The target is a DUF4352 domain-containing protein from Streptomyces.

Target sequence: MKPPEPAVQTGVTIAATKTAFKPGILHDGGVFTSVQVTVTNNGDEKISINPLYFAITDTDESRHTAKLGEDKSQMDTTDLAPGENITGVITGEGSFTPKYVTYIDGLFGADVRGNVS

Starting minibinder sequence: SEKEIKKIIKKYIKIIEEAAEKNDFNIAFYYVGLMLFLIKKNNVPDEVKKVVYSVLKPVKHAEKEIKKLQ

Folding the sequences together gives this model.
Amino acid sequence: MKPPEPAVQTGVTIAATKTAFKPGILHDGGVFTSVQVTVTNNGDEKISINPLYFAITDTDESRHTAKLGEDKSQMDTTDLAPGENITGVITGEGSFTPKYVTYIDGLFGADVRGNVS
Amino acid sequence: SEKEIKKIIKKYIKIIEEAAEKNDFNIAFYYVGLMLFLIKKNNVPDEVKKVVYSVLKPVKHAEKEIKKLQ
Repeated sequence: MKPPEPAVQTGVTIAATKTAFKPGILHDGGVFTSVQVTVTNNGDEKISINPLYFAITDTDESRHTAKLGEDKSQMDTTDLAPGENITGVITGEGSFTPKYVTYIDGLFGADVRGNVS
Repeated sequence: SEKEIKKIIKKYIKIIEEAAEKNDFNIAFYYVGLMLFLIKKNNVPDEVKKVVYSVLKPVKHAEKEIKKLQ
């Protein structure tokens, strides 16, 4: 009898802090809420970082998908090797109080959350 | 005008975001292509081009990752 497959530990953590929206060149008066997000890869495999893989849940439990091209400090798209971290901004449309950020490794469905401080 | 080009680009980015959320990358790339055409054929600031690239990169990466599953 085969033993059950061991649980895969992602080792990925998210630190998130509400930050001021930093309007870029396309901004024309719309309202946006920005969160500075640091992703740390403590696992043993590289992961994909992409602003599209993040969402912000507010204190009303509404989900805000990432807005592109608005905040000057938008999270970069890159691979994150074991032991590395990256910091960037995830932005949602509108005015809301962010509660947590979810990183979804979109190919494999593992969700990682970080509370917004 | 530059202001009109920026408005068009913002409109396309919204369409791209909605298409990418649904994994409709044929639609998303069509509008990325329209943005690239606009910045090629018009005299826009480099900062506008940088924003267009900051939308292209995540879309291209996401489409590539989805295709590995198909």

All structures and binding effects described here come from prediction rather than measurement.

With Lys10Asn/His61Ser in the binder, predicted affinity falls sharply, and the starting design remains the incumbent. Lys10, in helix 1, forms salt bridges with the target's Asp28 and Glu70, whereas asparagine only hydrogen-bonds to the backbone of target Leu26. His61, in helix 3, hydrogen-bonds to the target's Asn50 and rests against Tyr53 and Thr77. Serine, apparently too short, keeps none of these contacts. Two separate patches suffer at once, so neither swap can be blamed alone.

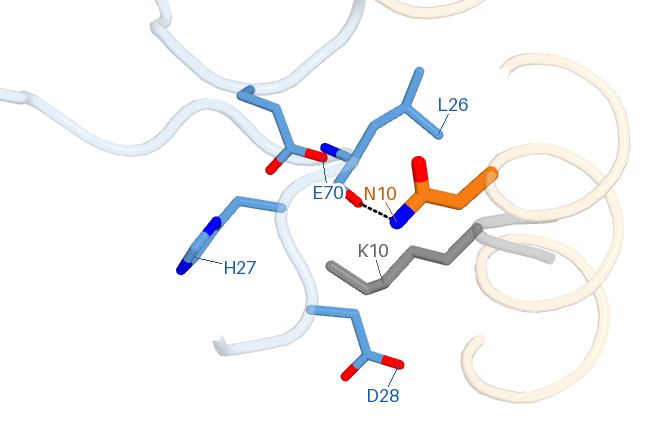
Lys10Asn, with the old side chain in gray, the new one in orange, and target residues including Leu26, Asp28 and Glu70 in blue. Each close-up shows one of several predicted models, with close polar atoms joined by dashes; only those that persist from model to model count as bonds in the text.

The variant Lys10Ile/Glu65Phe comes out far behind in the prediction. Both swaps replace a charge with a hydrophobic group, one beside the target's acidic Asp28 and Glu70, the other beside its Leu107. The model cannot place this binder reliably, so there are no new contacts from which to read a cause.

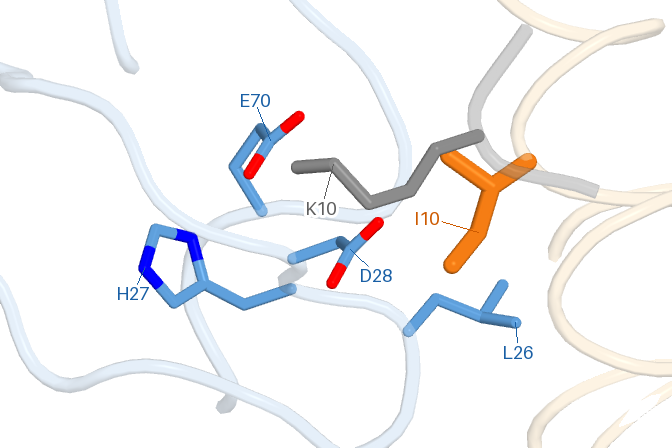
Lys10Ile near the target's Leu26, Asp28 and Glu70.

Glu47Asp/Pro58Ala leaves predicted affinity about level, and is not adopted. The shorter acid at position 47 still touches the target's Ile25. Alanine at 58 keeps the backbone hydrogen bond to target Asn50 and the contact with Leu52, though it no longer reaches Pro51. The proline ring therefore seems dispensable here.

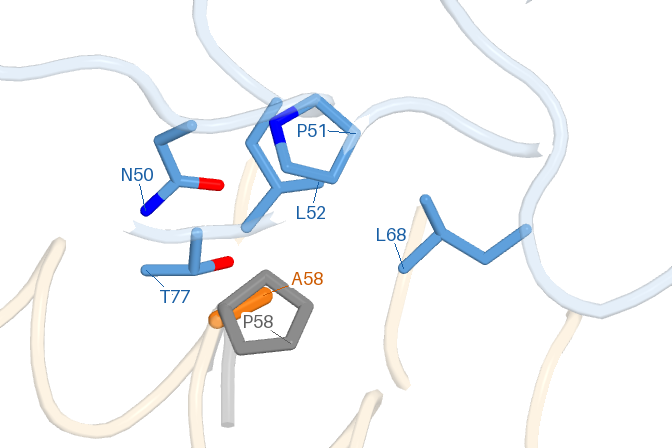
Pro58Ala beside the target's Asn50, Pro51 and Leu52.

By the model, Val48Leu/Glu65Val is much less likely to bind. Leucine at 48 reaches the target's Leu26 as well as Ile25, and valine at 65 retains the contact with Leu107. However, the binder shifts on the target, and in helix 1 Ile13 loses target Leu68 while Glu17 no longer lies against Lys67. A local gain may be paid for elsewhere when the whole binder moves.

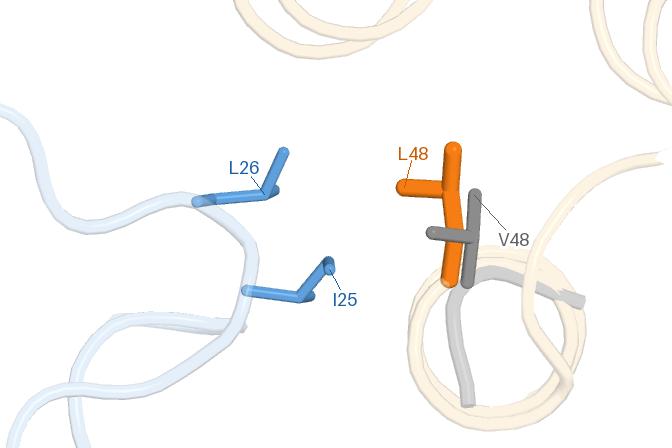
Val48Leu by the target's Ile25 and Leu26, with the old binder superimposed on the new pose.

Lys14Arg/Pro58Trp also brings a large fall in predicted affinity. Arginine trades Lys14's salt bridge to target Glu93 for one to Glu70, and adds contacts with Lys67 and the Leu68 backbone. Tryptophan at 58 still meets the target's Asn50 and Pro51, but exchanges Leu52 for Leu68. A site that accepts proline or alanine may be too tight for so large a ring, although the arginine could share responsibility.

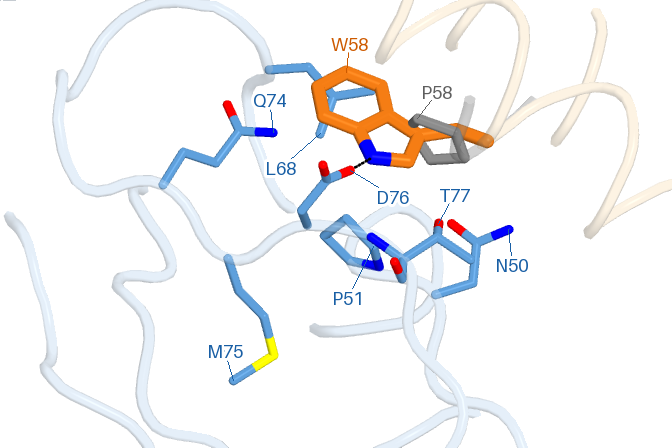
Pro58Trp among the target's Asn50, Pro51, Leu68 and Thr77.

Ser54Leu/Val59Phe trails the incumbent by a wide margin in the prediction. Ser54's backbone hydrogen bond to target Gln74 gives way to a leucine lying against polar Gln74 and Asp76. Phenylalanine at 59 engages the target's Leu52 and Leu68, where valine only grazed Leu52. Meanwhile, binder Lys6, Lys10 and Ile13 each lose a contact, suggesting that added bulk on helix 3 disturbs the seating of helix 1.

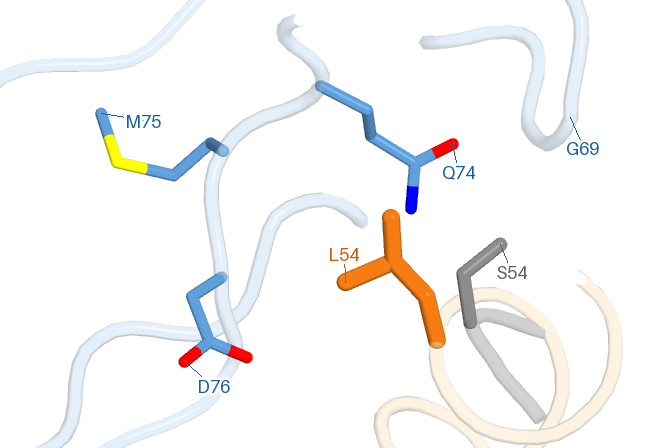
Ser54Leu next to the target's Gln74 and Asp76.

With His61Gln/Glu65Asn, predicted affinity rises, and this variant becomes the incumbent. Glutamine keeps the hydrogen bond to target Asn50 and the contact with Thr77, gives up Tyr53, and adds a hydrogen bond to the backbone of Thr78. Asn65 hydrogen-bonds to the target's Ser48 and Tyr53, where glutamate simply leaned on Leu107. Neutral amides can both donate and accept hydrogen bonds, which plausibly suits this patch of hydroxyl and backbone groups.

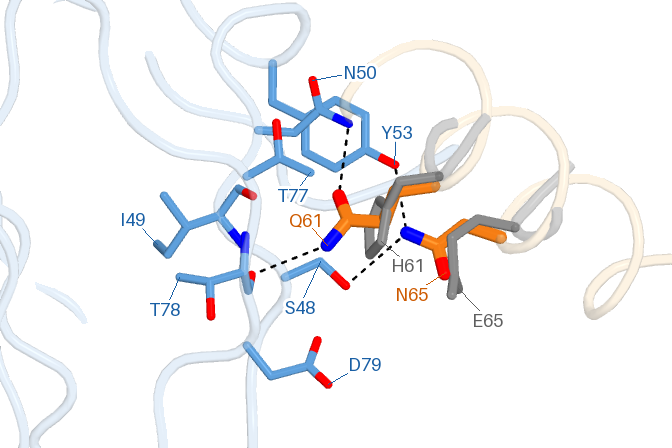
His61Gln/Glu65Asn facing the target's Ser48, Asn50, Tyr53, Thr77 and Thr78.

Pro58Val/Ile66Tyr, added to those swaps, comes out ahead in the prediction and takes over as incumbent. Valine matches proline's contacts with the target's Asn50, Pro51 and Leu52, and binder Lys57 regains a hydrogen bond to the Thr77 backbone that the previous incumbent lacked. Neither residue at 66 makes lasting contact with the target. Removing a proline from a helix may help the binder's own structure, but the similar result for alanine and proline earlier leaves the source of the gain uncertain.

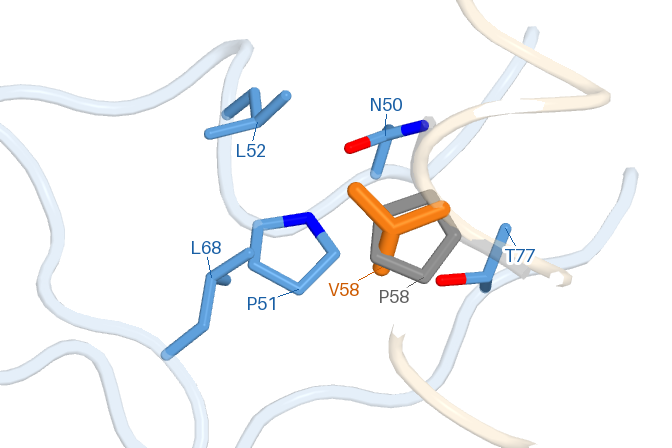
Pro58Val beside the target's Asn50, Pro51 and Leu52.

Predicted affinity drops steeply with Glu17Leu/Lys57Leu. Glu17, in helix 1, forms a salt bridge with target Lys67 and a hydrogen bond to the Leu68 backbone. Lys57, in helix 3, does the same with target Asp76 and the Thr77 backbone. The leucines still touch Leu68 and Thr77, respectively, but can make none of these bonds. Stripping polar groups from both sites together is a plausible cause.

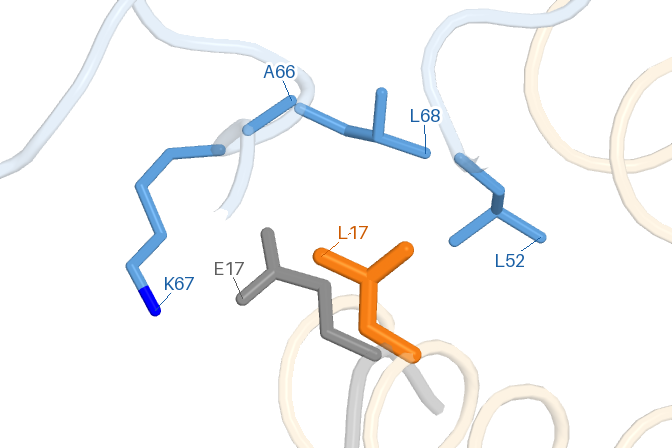
Glu17Leu near the target's Lys67 and Leu68.

Lys57Glu/Leu69Met is about as likely to bind as the incumbent, by the model, and does not replace it. Glutamate loses the salt bridge to target Asp76 and the backbone hydrogen bond, but stays against Thr77. Methionine takes over leucine's contact with target Leu107. Since even a charge reversal is tolerated, the Asp76 salt bridge appears inessential on its own.

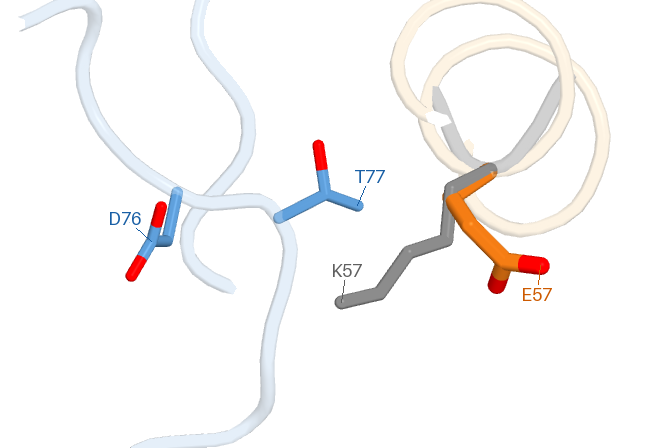
Lys57Glu beside the target's Asp76 and Thr77.

Glu17Lys/Leu34Lys likewise makes little difference to predicted affinity. Lys17 gives up the pairing with target Lys67, yet still touches Leu68 and finds new hydrogen bonds to Thr65 and the Ala66 backbone. Position 34, in helix 2, stays out of the interface. Unlike leucine, lysine at 17 can find substitute partners, so hydrogen bonding may matter more here than the sign of the charge.

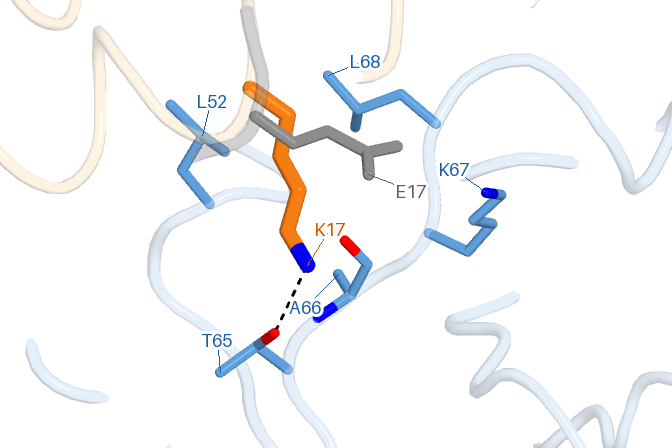
Glu17Lys near the target's Thr65, Ala66, Lys67 and Leu68.

For Gln61Asn/Leu69Ser, the prediction is close to a tie. The incumbent's Gln61 reaches the backbones of target Ile49 and Thr78. The shorter asparagine bonds to Ser48 instead, while keeping Asn50 and Thr77. Serine at 69 still touches target Leu107. The contacts with Asn50 and Thr77, shared by histidine, glutamine and asparagine but missing with serine at 61, look like that position's essential job.

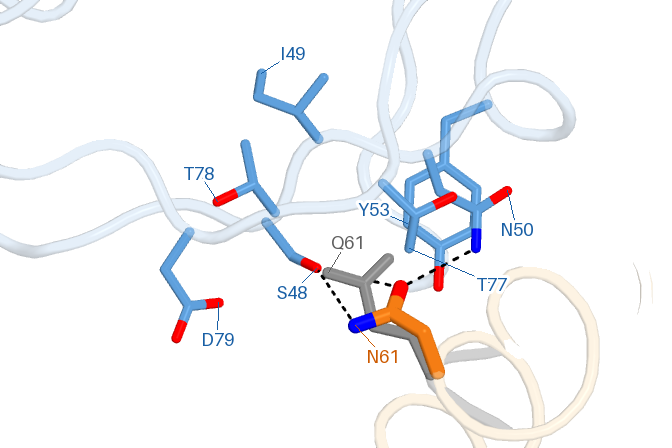
Gln61Asn among the target's Ser48, Ile49, Asn50, Thr77 and Thr78.

Ile9Tyr/Val55Arg makes the binder far less likely to bind, by the model, which finds no dependable arrangement for the complex. In the incumbent, Ile9 lies against target Leu26 and Val55 against target Leu68. Larger, more polar side chains might spoil either of these hydrophobic contacts, but without a trustworthy structure this remains conjecture.

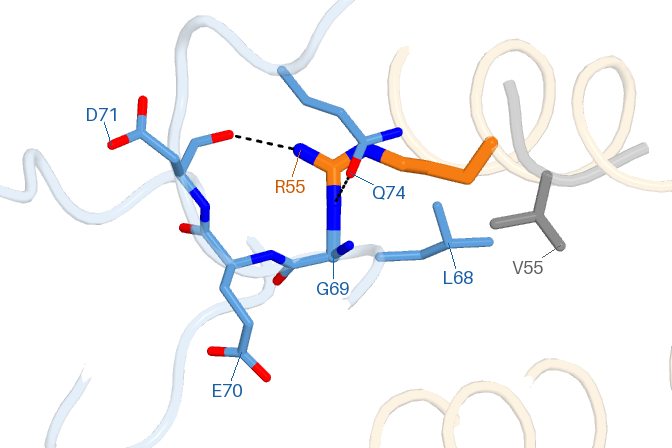
Val55Arg near the target's Leu68, Gly69 and Glu70.

Predicted affinity holds roughly steady with Glu21Ser/Gln61His. Serine abandons the hydrogen bond from binder Glu21 to target Thr65. The restored histidine bonds to the target's Asn50 and Asp79 and touches Ser48 and Thr77. Its return at no evident cost hints that Asn65 supplied much of the earlier gain from His61Gln/Glu65Asn, although the other swaps present prevent a clean comparison.

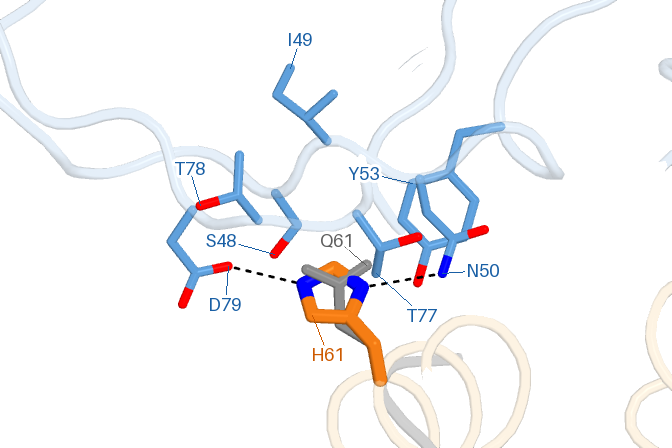
Gln61His facing the target's Ser48, Asn50, Thr77 and Asp79.

Val48Thr/Leu69Ser comes out neither ahead nor behind in the prediction. Threonine, similar to valine in shape but more polar, only brushes the target's Ile25 and Leu26, and this time Ser69 parts from Leu107. Both hydrophobic contacts can apparently loosen at little cost.

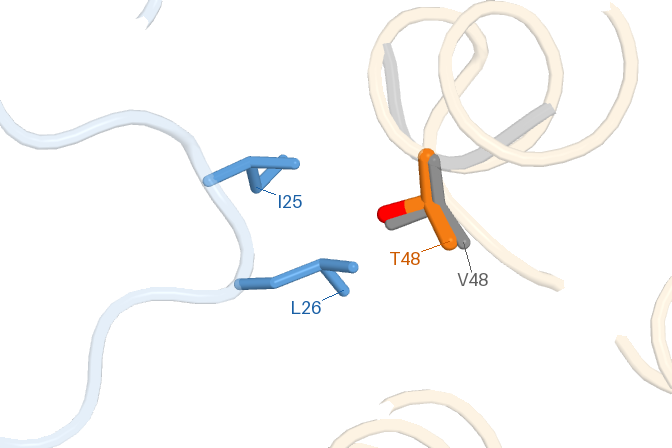
Val48Thr by the target's Ile25 and Leu26.

Lys10Gly/Leu69Gln leaves predicted affinity much as it was. Glycine forfeits all of Lys10's contacts, including the salt bridges to target Asp28 and Glu70, while Gln69 touches the target's Leu107 and Phe108. Unless that added contact compensates, the salt bridges contribute little in this incumbent. The earlier losses involving position 10 may thus owe more to the accompanying swaps, His61Ser and Glu65Phe.

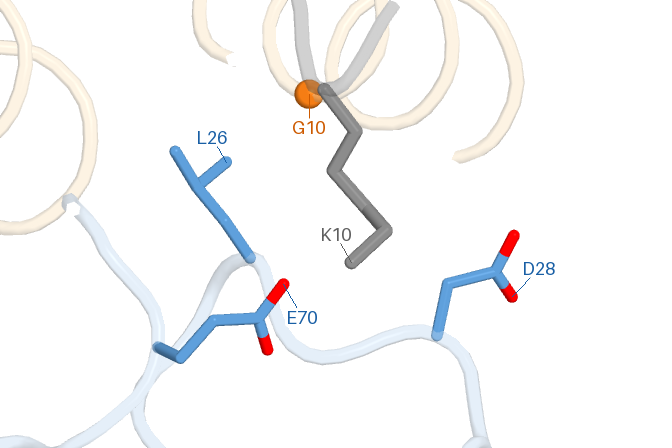
Lys10Gly near the target's Leu26, Asp28 and Glu70.

With Lys6Pro/Lys10Arg, the model again sees no real change in the likelihood of binding, and the incumbent stays. Lys6 touches the target's Ile25 and Leu26 and hydrogen-bonds to the Ile25 backbone, whereas proline has only a glancing contact with Leu26. Arginine preserves both salt bridges at position 10 and adds a hydrogen bond to the Leu26 backbone. Either these changes offset each other or this end of helix 1 is forgiving.

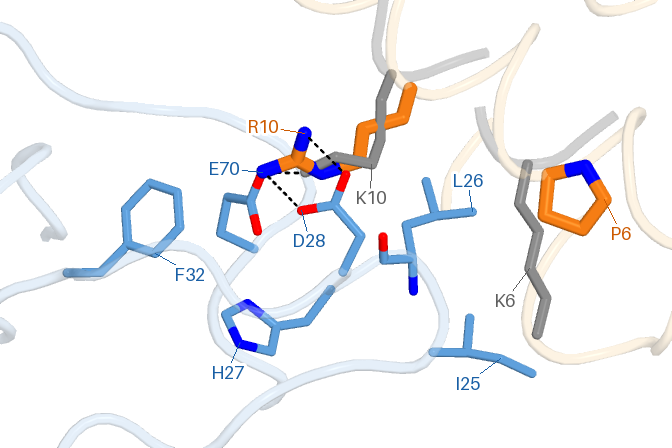
Lys6Pro/Lys10Arg beside the target's Ile25, Leu26, Asp28 and Glu70.

The best design overall carries Pro58Val/His61Gln/Glu65Asn/Ile66Tyr, all in helix 3. It comes out far ahead of the starting design in the prediction, with a confidently modelled interface.

Final sequence: SEKEIKKIIKKYIKIIEEAAEKNDFNIAFYYVGLMLFLIKKNNVPDEVKKVVYSVLKVVKQAEKNYKKLQ

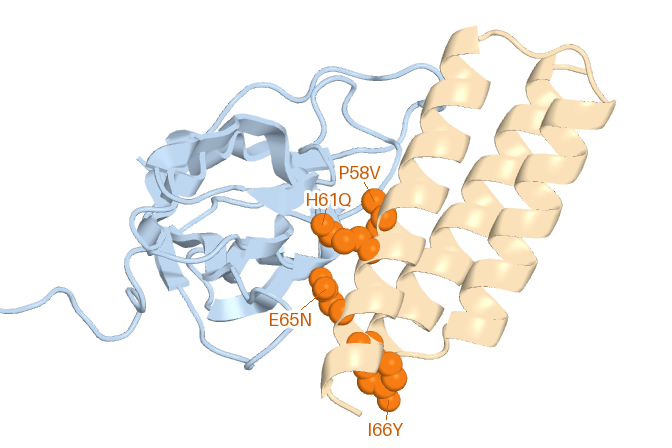
The final complex, with the target in pale blue, the binder in pale orange, and the side chains that differ from the start as orange spheres.

Against this target, the predictions favor a binder that covers exposed hydrophobic loop residues with modest side chains from helices 1 and 3. Binder Ile9, Val48 and Val51 meet the target's Ile25 and Leu26, binder Ile13 and Val55 meet Leu68, and binder Val58 sits against Pro51 and Leu52. Extra bulk is best avoided: variants with larger residues at binder positions 9, 48, 54, 55 or 59, or tryptophan at 58, all have much lower predicted affinity, though each carries two swaps.

Next to this surface, the predictions favor hydrogen bonding. Binder position 61 needs a polar side chain that reaches the target's Asn50 and Thr77, and glutamine, asparagine and histidine all serve. Position 65 does best with asparagine, bonded to target Ser48 and Tyr53, and both variants with a hydrophobic residue there fare poorly. Binder positions 17 and 57 each accept a charge reversal, while positions 6, 10, 21 and 69 allow considerable freedom. No single salt bridge tested looks indispensable, but the predictions favor keeping polar side chains at 17 and 57 over making both hydrophobic.